# Side-chain replacements in a minibinder against a bacterial SCP2 domain-containing protein

The target is a bacterial SCP2 domain-containing protein: MSDLFSPTWMQAYLNQWNAEPELASALATIHFNSTIAYGFKDVAMPKGVLTSENGRAIKAKPYIDQPLNWDLRATPEDWQKWQSNGLSMMGLSMAYMSGKLKFEVGDYTSIIKDPRMVGPFLMSFSVMGRVLSHA

The starting minibinder has 72 residues: PPPEAYFRALAEAEPGDIERALRELGEMMGLAGEVTEEEYREIVEWIRDPELRRIYFALTYRIYLYYEAAKQ

In silico complex, binder last:
């Protein structure tokens, strides 16, 4: 089953990110530049890393100790749930408070303080659901 | 000023009142169609604990305030 956040998966995610005009356009409007890692709870290192410049995803790599702006961790079950069903702002609040979504790097408050950030952040989870999980 | 749904949720502790307050808050924030029934169920179950409920509503109300300020 899924090689979630594997190099192949991350490259497919990059393609889906850039193929969603609402995501890329919204992030370009705020000049979003960031290096975002994804991984699992109770694991020391994140697994995959996406680099965005001006809202576009430009690199998808395994984690090899890159400097990060974000490092997001959850269980495989929770990742699959959010990718399949989406995640609303109210669901995000619960996921953060309960520890289901853990920010090892990055500040949850920075996301929720800016409505232009929170929408694309949530949409990125639905975009993950467009990646074919069996490659 | 705080939304009426937020104050109602803080003052009313019965399970049916909690769910109604959550749905009203979602509608007020423009999220009614985006919050799934599964999400509502999970949140209601999790905030049956009054301390978690207080903190959860305070957090989501703060987010609402950020959204309202952005409209200005």
């Amino acid at each position: 089953m899924s090689d979630l956040f594997s190099p192949t998966w991350m490259q497919a995610y990059l393609n889906q990110w850039n193929a969603e005009p609402e995501l890329a356009s919204a992030l370009a409007t705020i000049h979003f530049n960031s290096t975002i890692a994804y991984g699992f709870k109770d694991v020391a290192m994140p697994k995959g890393v996406l680099t965005s410049e001006n809202g576009r995803a430009i690199k998808a790599k395994p984690y090899i100790d890159q400097p990060l702006n974000w490092d997001l961790r959850a269980t495989p079950e929770d990742w699959q749930k959010w990718q399949s069903n989406g995640l609303s702002m109210m669901g995000l609040s619960m996921a953060y408070m309960s520890g289901k979504l853990k920010f090892e790097v990055g500040d949850y408050t920075s996301i929720i303080k800016d409505p232009r950030m929170v929408g694309p952040f949530l949409m990125s989870f639905s975009v993950m659901g467009r990646v074919l999980s069996h490659a | 000023p705080p939304p009426e749904a937020y104050f109602r949720a803080l003052a009313e502790a019965e399970p049916g009142d909690i769910e109604r307050a959550l749905r009203e808050l979602g509608e007020m924030m423009g999220l009614a169609g985006e919050v799934t029934e599964e999400e509502y169920r999970e949140i209601v179950e999790w905030i049956r604990d009054p301390e978690l409920r207080r903190i959860y509503f305070a957090l989501t109300y703060r987010i609402y305030l950020y959204y309202e300020a952005a409209k200005q």

All structures and binding effects described here come from computed models of the complex, not from measurements.

## Glu39→Tyr

In helix 3 of the binder, Glu39 hydrogen-bonds to both the backbone and the side chain of target Ser88. What happens with tyrosine in its place?

The variant ranks far lower than the starting design, which remains the parent sequence, the one on which replacements are made. No reliable binding pose emerges, probably because tyrosine cannot reproduce the carboxylate's hold on this target loop.

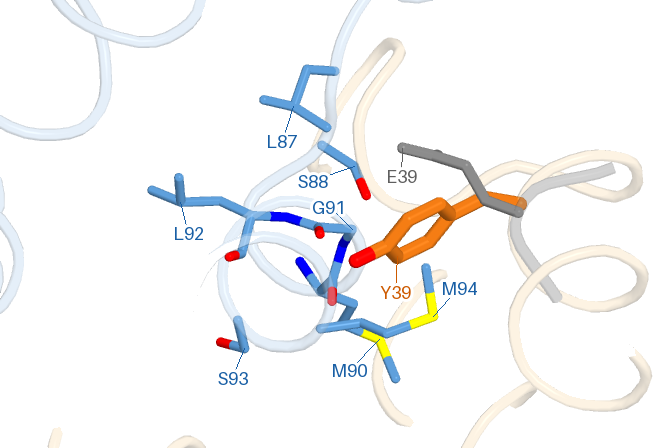
Glu39→Tyr overlaid on the parent pose, with the old side chain in gray, the new one in orange and target residues, including Ser88 and Met90, in blue. Only one of the repeated predictions is pictured each time, with dashes for its possible hydrogen bonds; a bond that most other predictions lack is treated as absent in the text.

## Leu22→Tyr/Glu42→Leu

Binder Leu22, in helix 2, rests against target Met90, while Glu42, in helix 3, forms a salt bridge with target Lys81. How do tyrosine and leucine fare here?

The pair is predicted to bind much more weakly, and its position on the target is uncertain. Either crowding near Met90 or the missing charge pair could be responsible.

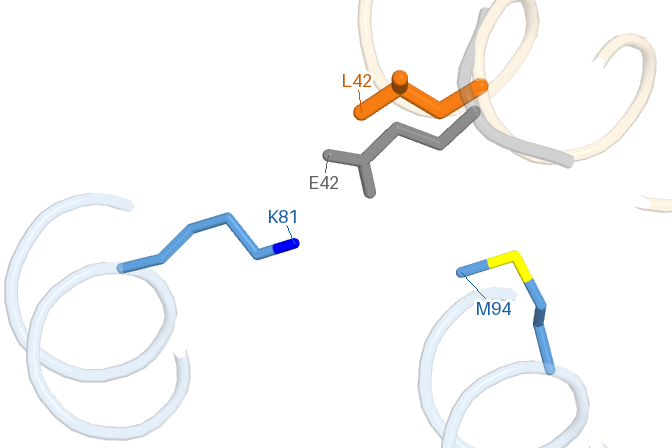
Glu42→Leu on the parent pose, beside target Lys81 and Met94.

## Leu22→Lys/Ile63→Met

What if Leu22, next to target Met90, becomes lysine instead, while methionine replaces Ile63, a helix 4 residue touching target Met89 and Ile112?

This variant ranks far worse and has no well-defined pose. A charge may be costly against nonpolar Met90, though its effect cannot be separated from that of the replacement at 63.

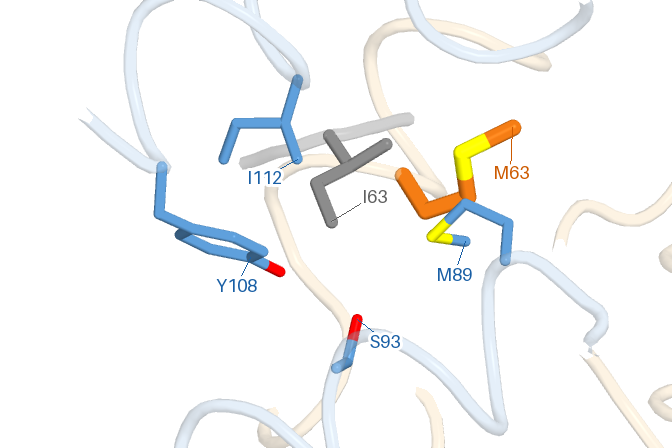
Ile63→Met on the parent pose, near target Met89, Tyr108 and Ile112.

## Tyr56→Leu

Tyr56, in the binder's helix 4, hydrogen-bonds to the backbone of target Met90 and lies against Ser93, Met94 and Met97. Can leucine do the same job?

The replacement is predicted to be strongly deleterious, leaving no dependable model of the complex. Leucine has neither the hydroxyl nor the broad ring, and both may matter.

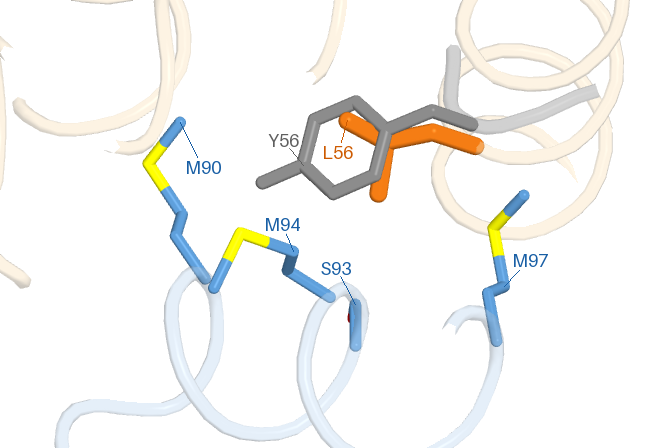
Tyr56→Leu on the parent pose, among target Met90, Ser93, Met94 and Met97.

## Glu42→Met/Leu59→Val

Binder Glu42 pairs with target Lys81, and Leu59, in helix 4, contacts target Met97 and Tyr108. What do methionine and valine bring?

Together they are predicted to destabilize the complex greatly, and their contacts cannot be assigned. Methionine cannot form the salt bridge and valine has less reach than leucine, so either might explain the drop.

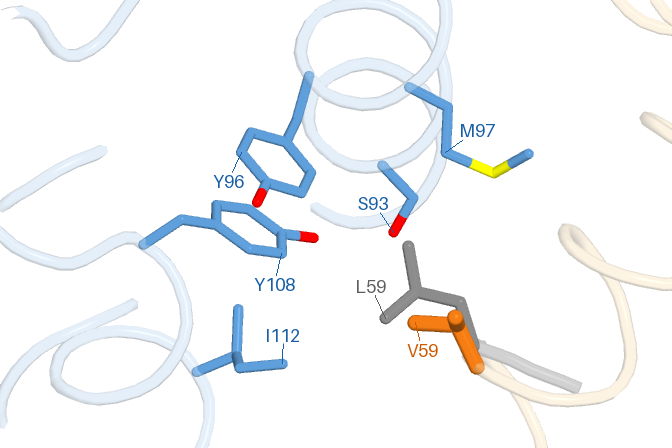
Leu59→Val on the parent pose, facing target Met97 and Tyr108.

## Val35→Tyr

Val35 sits in a binder loop against target Ser88 and Met90. Does a tyrosine suit this spot?

Much weaker binding is predicted, with no settled placement of the binder. The ring may be too large for the space valine occupies.

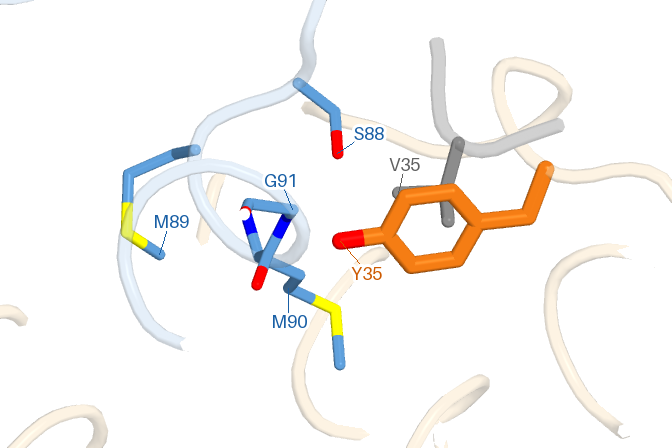
Val35→Tyr on the parent pose, next to target Ser88 and Met90.

## Tyr66→Asp/Tyr67→Trp

Near the end of binder helix 4, Tyr66 leans on target Lys113, and Tyr67 on target Pro115 and Val118. How do aspartate and tryptophan compare?

The variant ranks much lower, and its pose is unresolved. Aspartate may give up useful packing along the lysine, or tryptophan may be too bulky.

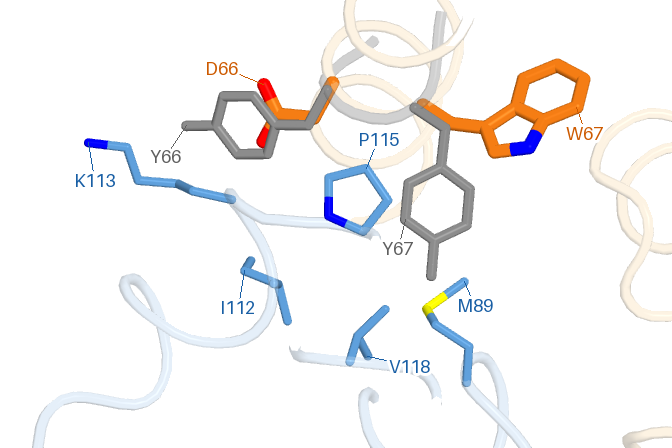
Tyr66→Asp/Tyr67→Trp on the parent pose, with target Lys113, Pro115 and Val118.

## Glu34→Tyr

The binder's loop residue Glu34 only grazes target Ser88. Does changing it to tyrosine matter?

It is predicted to be highly deleterious, and the binder can no longer be placed reliably. The slight original contact does not explain so large an effect.

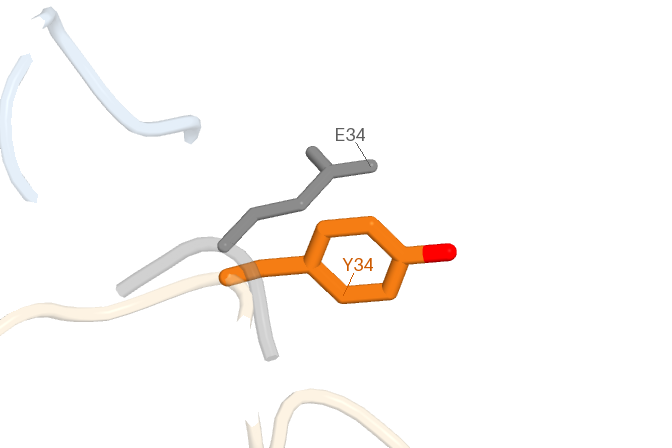
Glu34→Tyr, with no target residue close enough to be drawn.

## Glu38→Gly

From binder helix 3, Glu38 touches target Lys81 and hydrogen-bonds to Asn85. What follows when glycine replaces it?

The design ranks far worse and lacks a convincing pose. Glycine removes the side chain behind those contacts and may also loosen the helix.

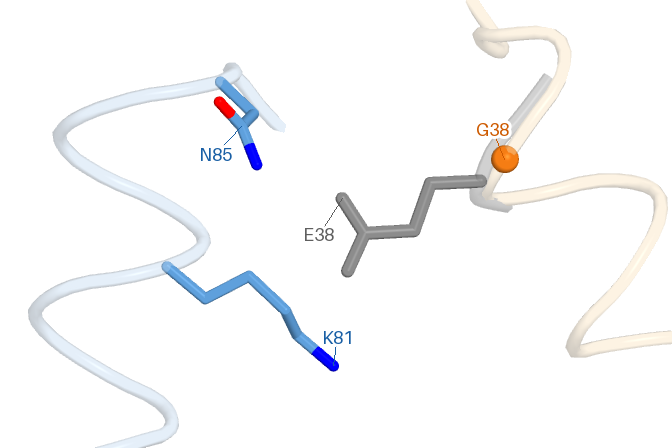
Glu38→Gly on the parent pose, opposite target Lys81 and Asn85.

## Ile43→Val

Ile43, also in helix 3, nestles against target Met90 and Met94. How does valine, one carbon smaller, perform?

This variant is predicted to bind far more weakly, so the starting design is still the parent sequence. The new geometry is uncertain, but isoleucine's full length may be needed to meet the methionines.

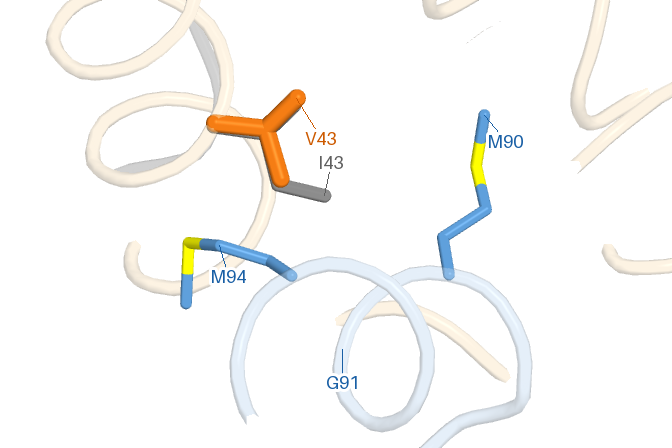
Ile43→Val beside target Met90, Gly91 and Met94.

## Ile55→Arg

Ile55, in binder helix 4, lies against target Met97. What does arginine do here?

It ranks better, and Ile55→Arg enters the parent sequence. Arg55 still touches Met97, plausibly through the nonpolar part of its side chain while the charged tip stays in water. Since the partner is the same, contacts alone do not account for the gain.

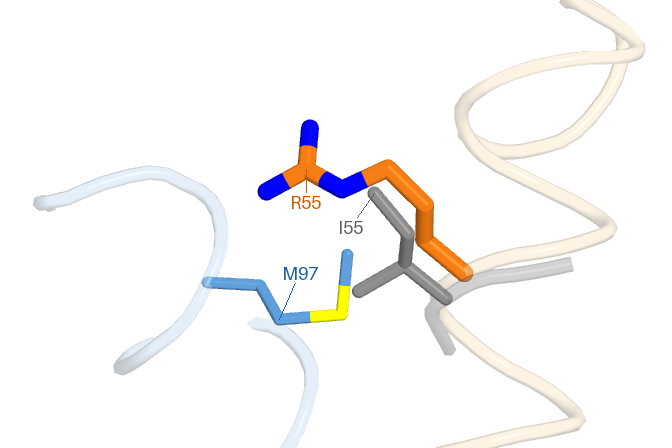
Ile55→Arg next to target Met97.

## Leu22→Tyr/Leu59→Phe

In the new parent sequence, Leu22 contacts target Met90, and Leu59 contacts target Ser93, Met97 and Tyr108. Can both leucines become aromatic?

The combination is predicted to destabilize the complex severely and yields no trustworthy pose. One or both rings may overfill spaces that fit leucine.

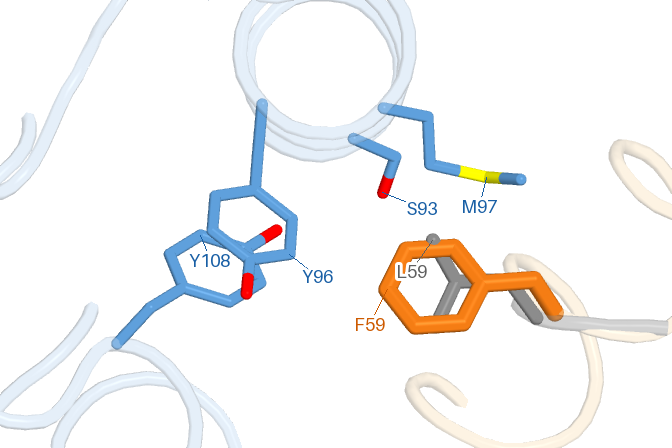
Leu59→Phe among target Ser93, Tyr96, Met97 and Tyr108.

## Leu59→Asp/Thr60→Leu

Leu59 meets target Ser93, Met97 and Tyr108, whereas its binder neighbor Thr60 just brushes Ser93. What if they become aspartate and leucine?

The result ranks far lower, without a clear binding arrangement. Burying a carboxylate against a largely nonpolar patch is a likely cost, although Leu60 may contribute too.

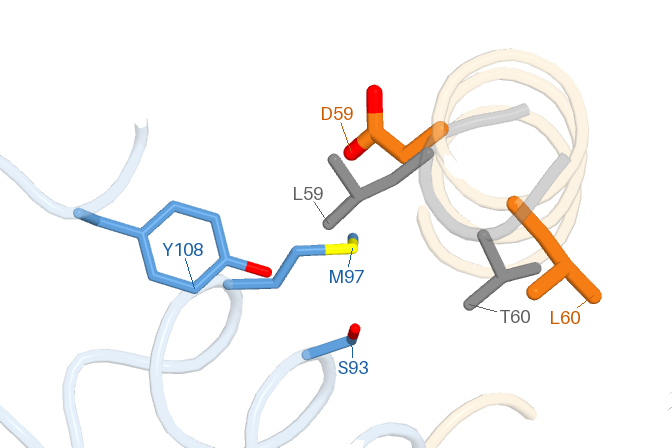
Leu59→Asp/Thr60→Leu on the parent pose, near target Ser93, Met97 and Tyr108.

## Leu31→Val/Tyr67→Ser

Leu31, in a binder loop, touches target Met89, and Tyr67 now rests on target Pro115. What is the effect of shrinking them to valine and serine?

The pair is predicted to be roughly neutral and is not carried forward. Val31 contacts target Met90, Ser67 hardly reaches Pro115, and binder Met29 picks up a contact with Met89. The rearranged packing may offset what is lost.

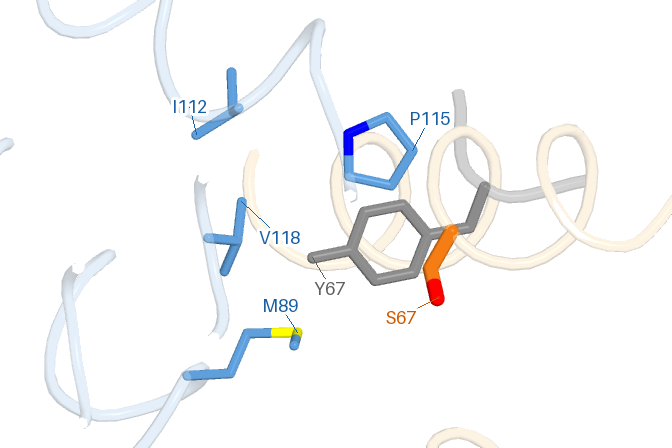
Tyr67→Ser with target Met89, Ile112, Pro115 and Val118.

## Tyr67→Arg

What if Tyr67, still against target Pro115, is replaced on its own by arginine?

This variant is predicted to bind more tightly and becomes the parent sequence. Arg67 has no consistent target partner. Elsewhere, binder Leu31 gains a contact with target Met90, while Arg55 loses its contact with target Met97. Position 67 may suit a water-exposed side chain, but the contacts offer no clear explanation.

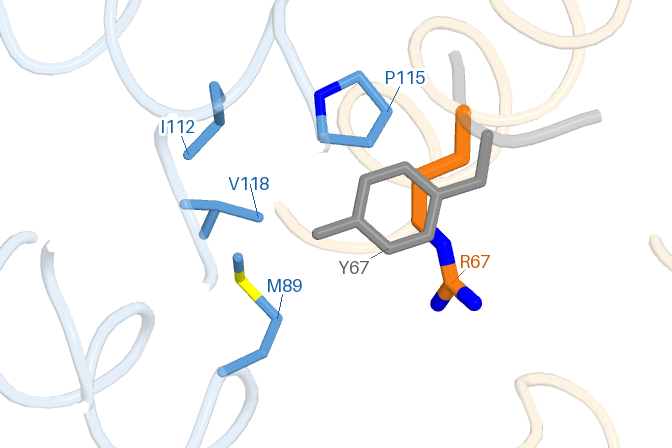
Tyr67→Arg with target Met89, Ile112, Pro115 and Val118.

## Arg67→Met

Binder Arg67 makes no lasting contact with the target. How does methionine compare?

It ranks worse, so arginine stays. Met67 does reach target Met89, which shows that an added contact need not improve a prediction. Arginine's charge or its affinity for water may be worth more here.

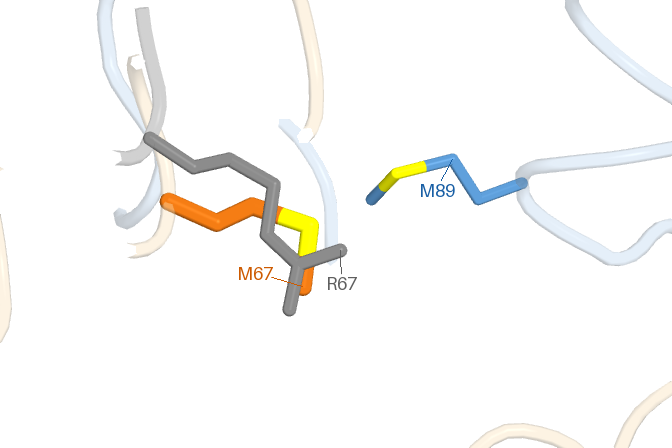
Arg67→Met beside target Met89.

## Val35→Phe

Back in the binder loop, Val35 still adjoins target Ser88 and Met90. What about phenylalanine?

The replacement is predicted to be strongly deleterious, with no reliable pose. Tyrosine behaves the same way, which points to ring size rather than the hydroxyl as the likely problem.

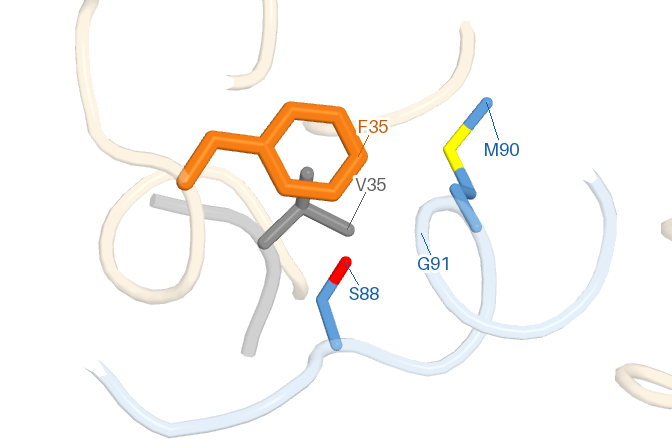
Val35→Phe near target Ser88, Met90 and Gly91.

## Gly26→Ala/Thr60→Gln

Gly26, in binder helix 2, has only a glancing contact with target Met90, as does Thr60 with target Ser93. What changes with alanine and glutamine?

The pair is predicted to stabilize the complex, and both join the parent sequence. Ala26 sits against Met90, and Gln60 hydrogen-bonds to Ser93. The methyl group may fill a small gap and steady its helix, while glutamine probably has the reach that threonine lacks. Neither is tested alone, so the gain belongs to the pair.

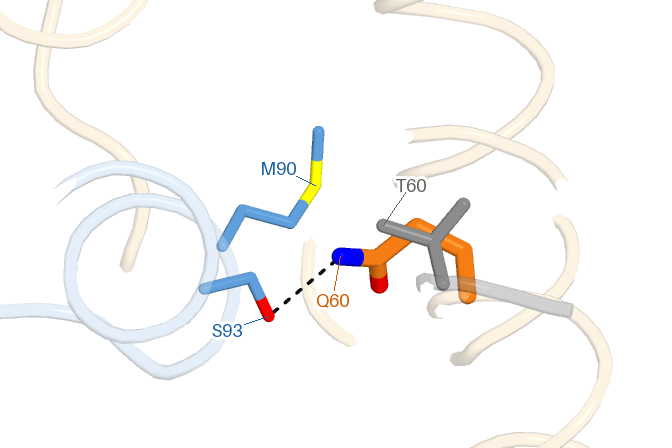
Thr60→Gln with target Met90 and Ser93.

## Tyr56→Val

Binder Tyr56 retains its hydrogen bond to the backbone of target Met90 and its contacts with Ser93, Met94 and Met97. Can valine stand in?

The variant ranks far lower, has no credible pose and is set aside. Like leucine, valine lacks the ring and hydroxyl that this site appears to need.

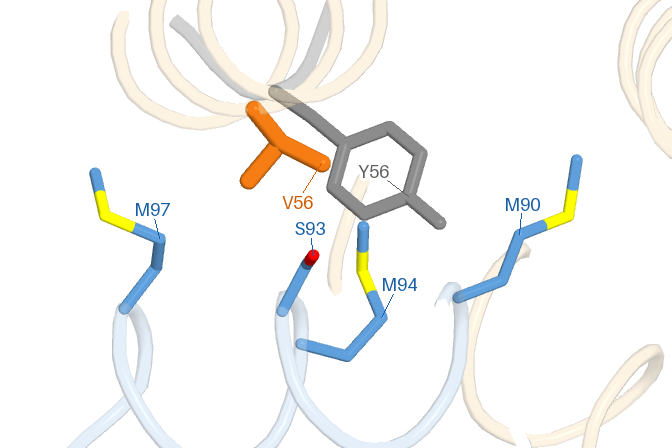
Tyr56→Val among target Met90, Ser93, Met94 and Met97.

## The final design: Gly26→Ala/Ile55→Arg/Thr60→Gln/Tyr67→Arg

The best design overall carries these four replacements. It ranks far higher than the start, and its interface is predicted with confidence.

Its sequence is: PPPEAYFRALAEAEPGDIERALRELAEMMGLAGEVTEEEYREIVEWIRDPELRRRYFALQYRIYLYREAAKQ

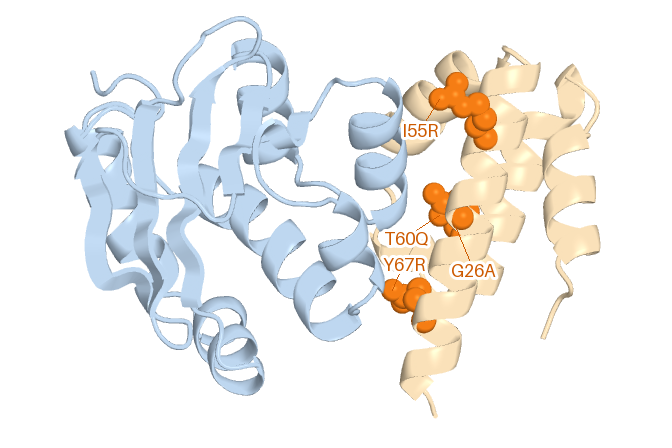
The final complex, with the target in pale blue, the binder in pale orange and the side chains that differ from the start as orange spheres.

## What this target wants from a binder

The predictions favor closely fitted nonpolar side chains over the target's Met89, Met90, Met94 and Met97. Met90 is central, surrounded by binder Leu22, Leu25, Ala26, Leu31, Val35 and Ile43. Binder Trp46, Tyr56, Leu59 and Ile63 extend the cover over the other methionines, while Tyr66 and Ala70 meet the target's Ile112, Lys113 and Pro115. Single replacements support a compact side chain at 35, isoleucine over valine at 43 and tyrosine at 56.

Around this core, the models favor polar groups that reach specific partners: binder Glu39 to target Ser88, Glu38 to Asn85 and, on evidence from paired replacements only, Glu42 to Lys81 and Gln60 to Ser93. They also prefer arginine at binder positions 55 and 67, and glutamate over tyrosine at 34, for reasons the contacts leave open.

The predictions argue against aromatic rings at 35, smaller aliphatic residues at 43 or 56, and giving up the hydrogen bonds at 38 or 39. Every variant that alters Leu22, Glu42 or Leu59 also ranks far lower, though always with a second replacement present.